A surface crowded with lysine and arginine poses a particular chemical problem: its side chains are charged at the tips but nonpolar along their stems. The site examined on 50S ribosomal protein L22 was of this kind, with leucines, methionines and occasional acidic residues among the positive charges.

Target sequence: MKKITGSNYKKDKLYPTVARAVAEIMKTEDAVTPIDVLMRMNRIDKKAYEDWRFGRIPYLEKVFLGSLGKANRILRILRLHAESLQLVPSQSVYRKWGKGKKRIILRFSKSGHPNLEKAYSTHYLIKSRMKKLPNQSSTTSTPNPQRPTSAHSPGS

Starting helical minibinder: MSYLDKFPKEKQKFFQKVLAELADLHDEYLANPKSKETRKKIKKLYEKYVKNDPDAYEYIKRAAEQYPLPGLDEVIEIFFE

Predicted starting complex, target first:
Amino acid sequence: MKKITGSNYKKDKLYPTVARAVAEIMKTEDAVTPIDVLMRMNRIDKKAYEDWRFGRIPYLEKVFLGSLGKANRILRILRLHAESLQLVPSQSVYRKWGKGKKRIILRFSKSGHPNLEKAYSTHYLIKSRMKKLPNQSSTTSTPNPQRPTSAHSPGS
Amino acid sequence: MSYLDKFPKEKQKFFQKVLAELADLHDEYLANPKSKETRKKIKKLYEKYVKNDPDAYEYIKRAAEQYPLPGLDEVIEIFFE
Repeated sequence: MKKITGSNYKKDKLYPTVARAVAEIMKTEDAVTPIDVLMRMNRIDKKAYEDWRFGRIPYLEKVFLGSLGKANRILRILRLHAESLQLVPSQSVYRKWGKGKKRIILRFSKSGHPNLEKAYSTHYLIKSRMKKLPNQSSTTSTPNPQRPTSAHSPGS
Repeated sequence: MSYLDKFPKEKQKFFQKVLAELADLHDEYLANPKSKETRKKIKKLYEKYVKNDPDAYEYIKRAAEQYPLPGLDEVIEIFFE
């Protein structure tokens, strides 16, 4: 199996489709995600994605259309392509849709291998469209909310 | 409700298999759009799985319309060459 590297990834047969999917996503979205790329490549259909998000499917790769080796190659090409476009990687957490079980984290890969789980959940942010966190975007400051260490209170 | 939900699970698996094969050919097409061999494979997929199954064709069309990707429409047009 040919290794995909930063020096050869554009020669891989999957590169043109990955690159075009990324370009289409960047026209309308603030981030490129692996799932969006896979859906535009027709590797995961919308029903299968929804079934996975609602927890009806144990891992996303179960509904991937094609070989899992191909899925791994797409993820690697996407990472290298996103890096060449200077997109900003940002780790995201995918939780089960539906009521009452928000802390259930969905699984992507058949193996559950940490590297694959990270690859699937990495979002590639477009620098010019990076916005502040939705609930904190009203301020330009970078600080975060737990400043007051009220636990210091000397109740004492 | 998704389009696939209208069909028995065996039909859903068949449509997904056809889409997987089409996605492979779309990748191949974008890698070499002038390949006569790739065009023959696309026409064979149509003849084998899609020509006599309008529900499979509709599934493919809906997939292409949901997330338009340059070149996929060209692959679908090859069905009718």

All structures and binding effects described here came from computation rather than measurement. Each design carried one mutation of the template, the best binder up to that point.

## Design 1: Asp27

Phenylalanine was put in place of Asp27, which in binder helix 1 touched target Leu14, hydrogen-bonded to Thr17 and formed a salt bridge with Arg43. Predicted affinity was far lower. No reliable binding mode emerged, plausibly because the ring could sustain neither polar bond.

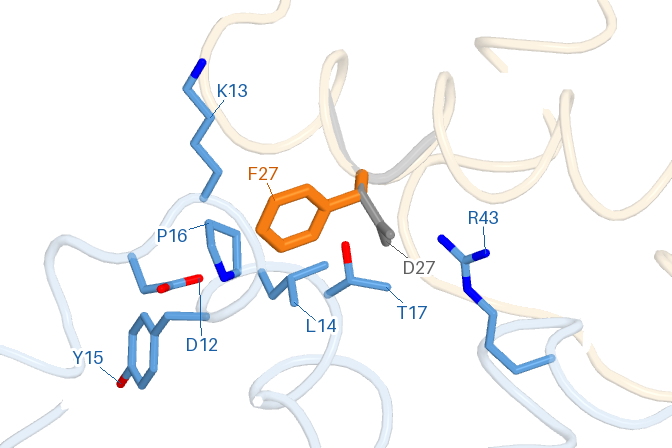
Phenylalanine (orange) in place of Asp27 (gray), overlaid on the template's pose near target Leu14, Thr17 and Arg43 (blue). The close-ups each come from a single predicted structure, whose polar contacts are dashed; the text counts only contacts that most of the models share.

## Design 2: Tyr59

Histidine in place of Tyr59 altered a helix 3 residue that hydrogen-bonded to target Asp45. The design underperformed in silico. Histidine, probably too short to reach, made no stable target contact, although binder Gln16 gained a hydrogen bond to the target backbone.

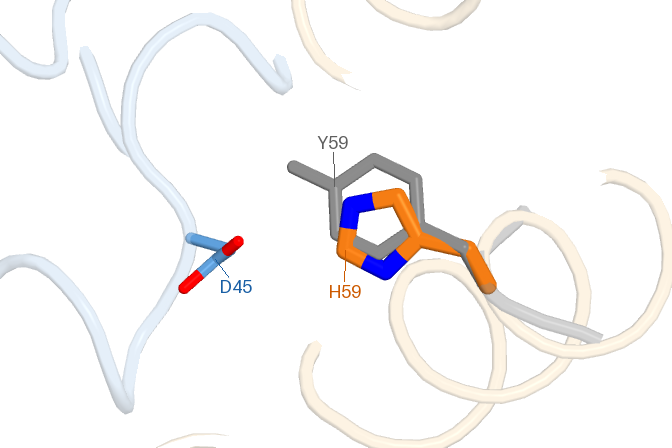
Histidine in place of Tyr59 near target Asp45, with the old binder overlaid on the new pose.

## Design 3: Asp24

Leucine was tried in place of Asp24, the helix 1 residue salt-bridged to target Arg43 and Lys70. Predicted affinity fell sharply. The complex could not be modelled confidently, suggesting that these two positive charges needed an acidic partner.

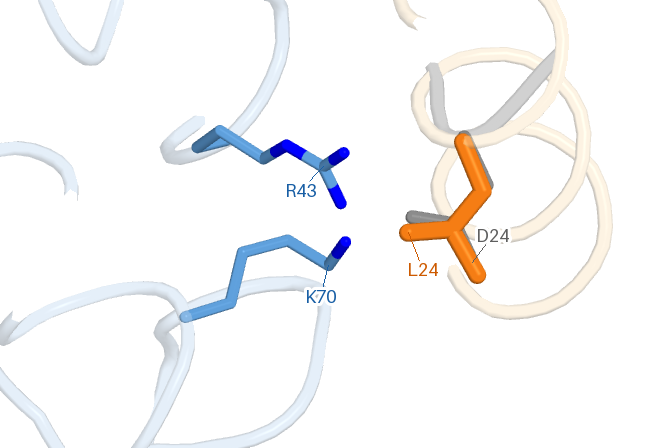
Leucine in place of Asp24, overlaid on the template's pose near target Arg43 and Lys70.

## Design 4: Leu4

Tyrosine in place of Leu4 changed an N-terminal loop residue that only grazed target Asp45. This design greatly underperformed in silico. Its placement became uncertain, which so slight an original contact did not explain.

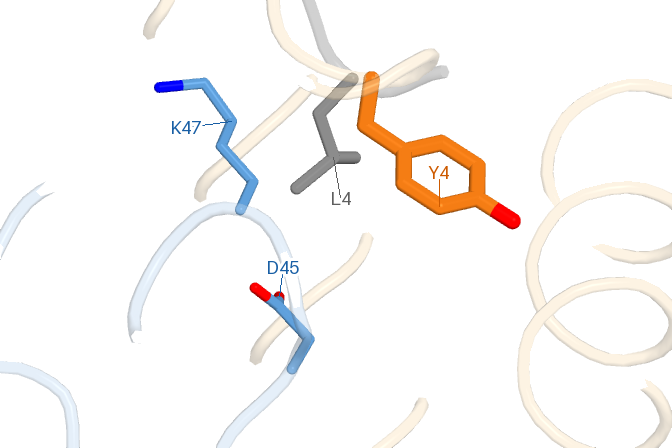
Tyrosine in place of Leu4, overlaid on the template's pose near target Asp45 and Lys47.

## Design 5: Asp24

Tryptophan went in place of Asp24, the partner of target Arg43 and Lys70. Predicted affinity was much lower, and no convincing pose was found. Aromatic rings can stack against cations, but this one apparently could not substitute for the salt bridges.

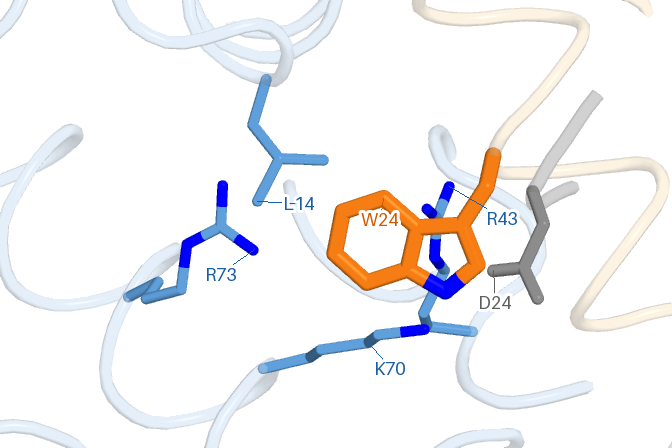
Tryptophan in place of Asp24, with target Leu14, Arg43, Lys70 and Arg73.

## Design 6: Gln16

Valine was placed at Gln16, a helix 1 residue that hydrogen-bonded to target Asp45 and rested against Leu65. Predicted affinity was lower. Valine kept the Leu65 contact but was probably too short to reach Asp45, and binder Leu69 lost contact with target Arg20.

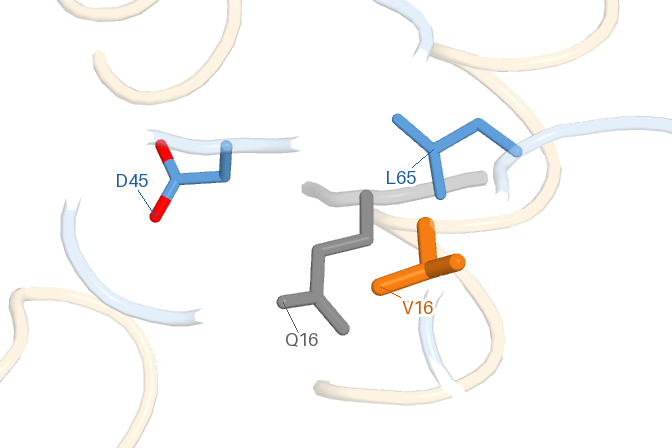
Valine in place of Gln16, with target Asp45 and Leu65.

## Design 7: Asp27

Glutamine in place of Asp27 put an amide where the acid had engaged target Leu14, Thr17 and Arg43. The design fell far below the template in silico and lacked a dependable pose. Hydrogen-bonding ability alone seemed insufficient without aspartate's charge or short reach.

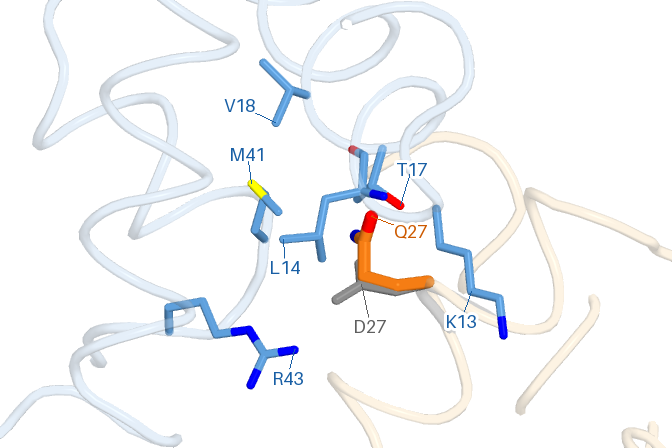
Glutamine in place of Asp27, overlaid on the template's pose near target Leu14, Thr17 and Arg43.

## Design 8: Asp27

Leucine was tested in place of Asp27, again beside target Leu14, Thr17 and Arg43. A large drop in predicted affinity followed, with no well-defined complex. Leucine roughly mimics aspartate's shape, so the loss pointed to the carboxylate itself.

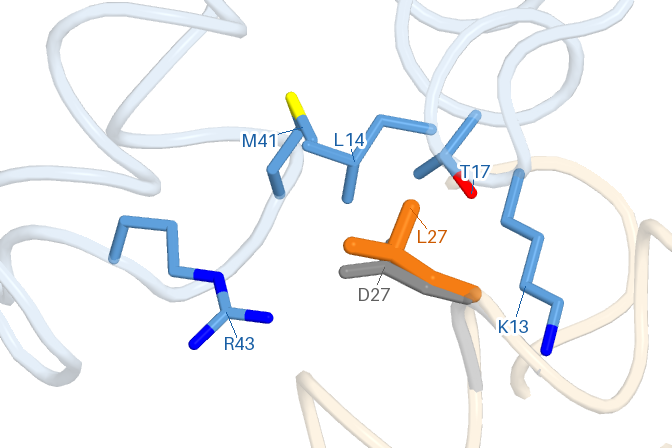
Leucine in place of Asp27, overlaid on the template's pose near target Leu14, Thr17 and Arg43.

## Design 9: Asp27

Tyrosine in place of Asp27 presented a ring and a hydroxyl to aspartate's partners, target Leu14, Thr17 and Arg43. It underperformed by a wide margin in silico. The binding mode was again unresolved, consistent with a need for negative charge here.

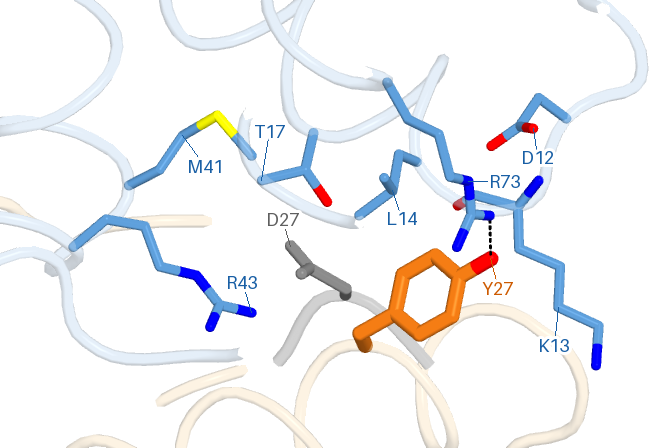
Tyrosine in place of Asp27, with target Leu14, Thr17 and Arg43.

## Design 10: Asp73

Arginine was introduced in place of Asp73, a helix 4 residue with no persistent target contact. Predicted affinity was far higher, and this design became the template. The arginine made no lasting contact either, but binder Glu74 gained a salt bridge to target Arg20, which binder Leu69 stopped touching, and binder Leu72 met target Asn42. The charge reversal may have acted indirectly, by repositioning this segment.

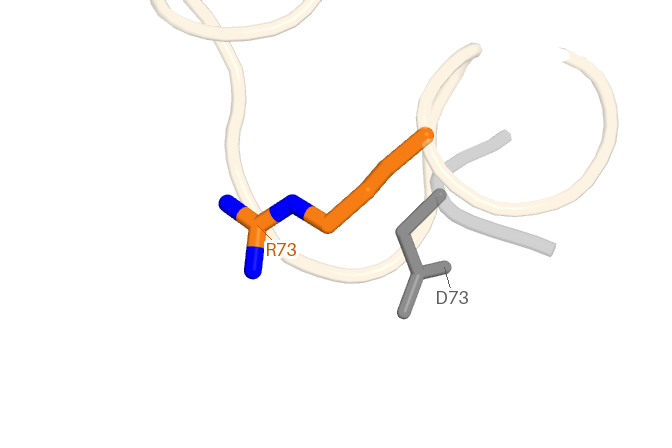
Arginine in place of Asp73, with no target residue close enough to be drawn.

## Design 11: Glu74

Isoleucine in place of Glu74 altered the helix 4 residue now paired with target Arg20. Predicted affinity dropped steeply. Isoleucine found no steady partner, and binder Pro70 also lost its contact with that arginine, suggesting that the salt bridge had anchored the region.

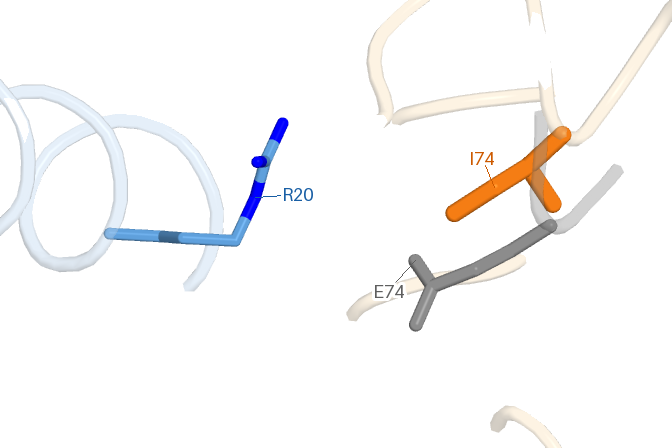
Isoleucine in place of Glu74, with target Arg20.

## Design 12: Tyr67

Aspartate was put in place of Tyr67, a loop residue lying against target Met39 and Arg40. In silico, the design underperformed heavily. Aspartate touched Arg40 without forming a salt bridge and lost Met39, while the bridge from binder Asp5 to target Lys47 disappeared. The ring's broad surface probably mattered more here than complementary charge.

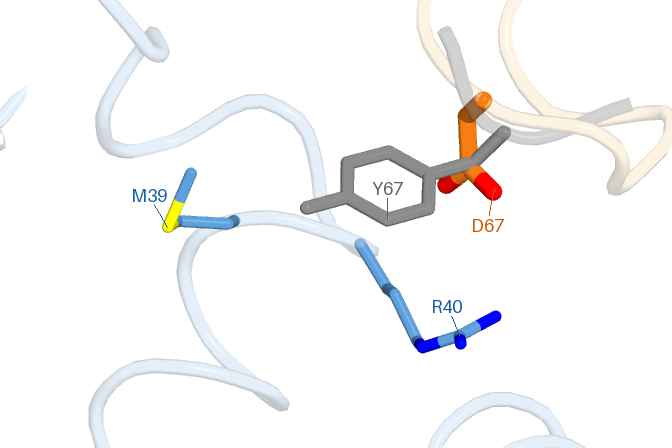
Aspartate in place of Tyr67, with target Met39 and Arg40.

## Design 13: Gln16

Leucine went in place of Gln16, which in this template contacted only target Leu65. The design outperformed the template in silico and replaced it. Leucine touched both Leu65 and Asp45, and binder Leu19 and Ala23 settled against target Asn42. Its reach, longer than valine's, may have filled the space better, although the two were tested on different templates.

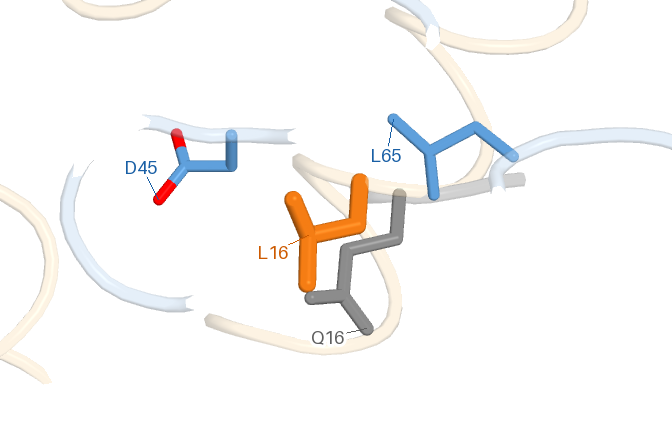
Leucine in place of Gln16, with target Asp45 and Leu65.

## Design 14: Pro70

Methionine in place of Pro70 changed a loop residue that lay on target Arg20, Ala21 and Glu24. Predicted affinity was higher, and the mutation was carried forward. Methionine kept Arg20 and Ala21 and exchanged Glu24 for Arg40; its flexible nonpolar chain probably suited the arginine stems.

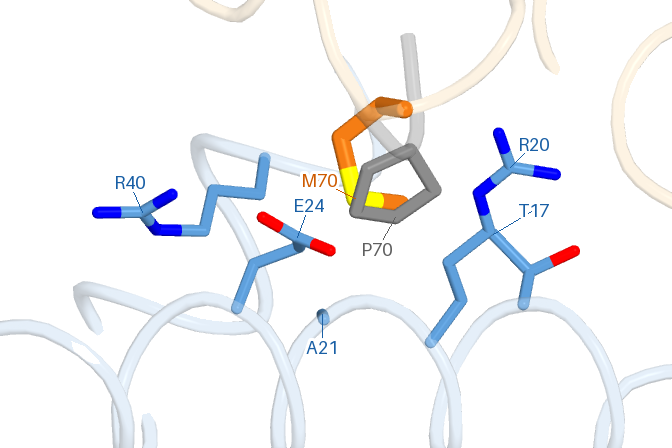
Methionine in place of Pro70, with target Arg20, Ala21, Glu24 and Arg40.

## Design 15: Ala20

Leucine was tried in place of Ala20, which in binder helix 1 sat against target Leu65. Predicted affinity was far lower. No trustworthy pose was obtained, perhaps because the larger side chain crowded a close fit.

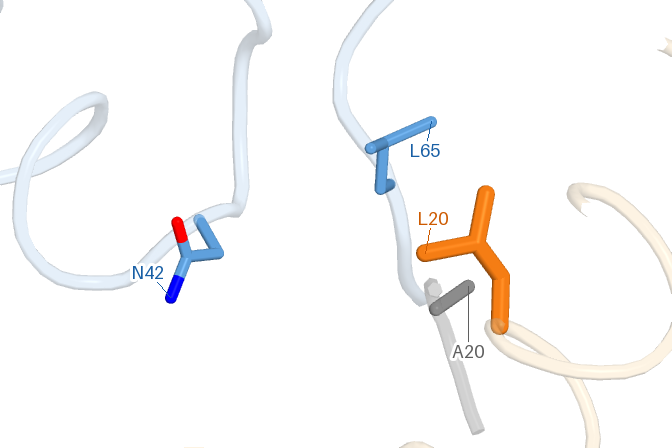
Leucine in place of Ala20, with target Asn42 and Leu65.

## Design 16: Leu30

Isoleucine in place of Leu30 reshaped a helix 1 residue touching target Thr17. Predicted affinity was essentially unchanged, and the template was kept. Isoleucine contacted target Pro16 instead, apparently an even exchange.

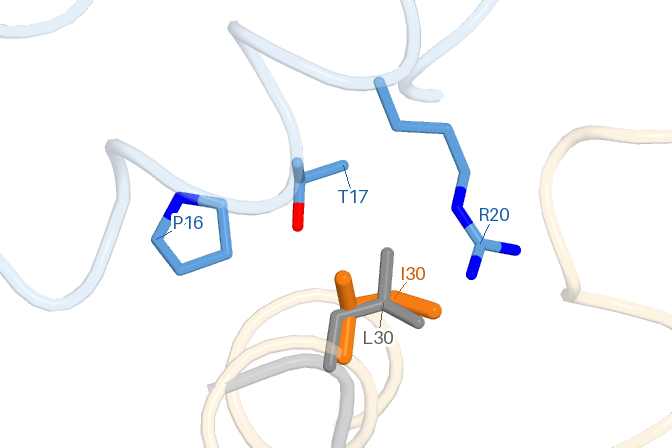
Isoleucine in place of Leu30, with target Pro16, Thr17 and Arg20.

## Design 17: Gly71

Lysine was put in place of Gly71, a loop residue in marginal contact with target Arg20. The design roughly matched the template in silico and was not adopted. Lysine lay against Arg20, but the nearness of like charges may have offset that packing; binder Gln66 also lost contact with target Lys46.

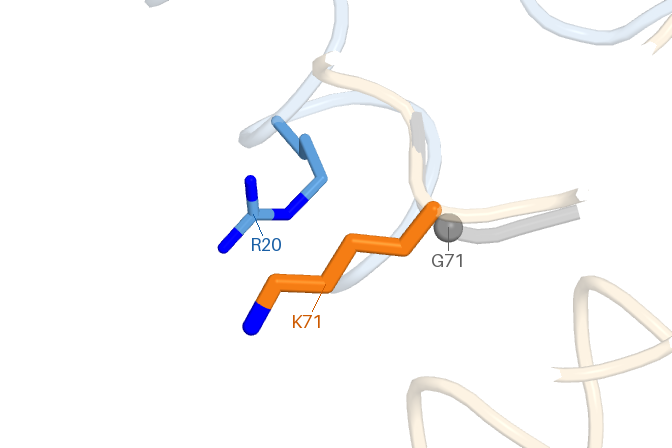
Lysine in place of Gly71, with target Arg20.

## What the target favored

Design 14 was the best overall, with a confidently modelled interface and far higher predicted affinity than the starting binder. It carried arginine in place of Asp73, leucine in place of Gln16 and methionine in place of Pro70.

Final sequence: MSYLDKFPKEKQKFFLKVLAELADLHDEYLANPKSKETRKKIKKLYEKYVKNDPDAYEYIKRAAEQYPLMGLREVIEIFFE

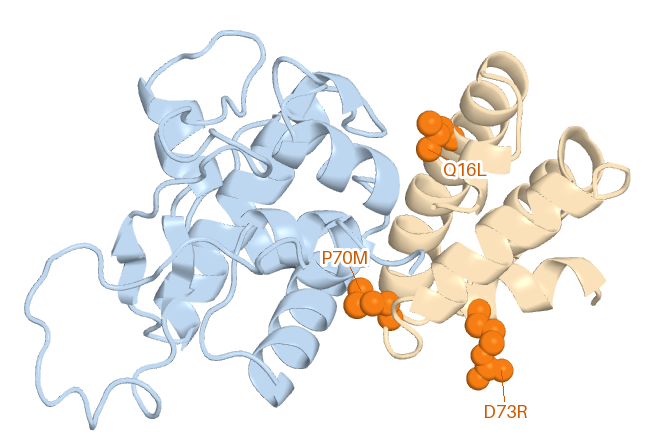
The final complex, with the target pale blue, the binder pale orange and the mutated side chains as orange spheres.

The predictions favored an acidic core: binder Asp24 and Asp27 paired with target Arg43 and, respectively, Lys70 and Thr17. Around it they favored fitted nonpolar contacts, with binder Leu16 and a small Ala20 against target Leu65, Tyr67 over target Met39 and Arg40, and Met70 against target Arg20 and Arg40. Binder Tyr59 supplied a hydrogen bond to target Asp45, and positions 30 and 71 tolerated the changes tried.

In helix 4 of the binder, arginine was preferred at 73 despite making no steady target contact, as was glutamate at 74, although its salt bridge was absent from the final model. The predictions argued against neutralizing Asp24, Asp27 or Glu74, enlarging Ala20 or Leu4, shortening residues 16 or 59, and trading the ring of Tyr67 for an acid merely because an arginine lay nearby.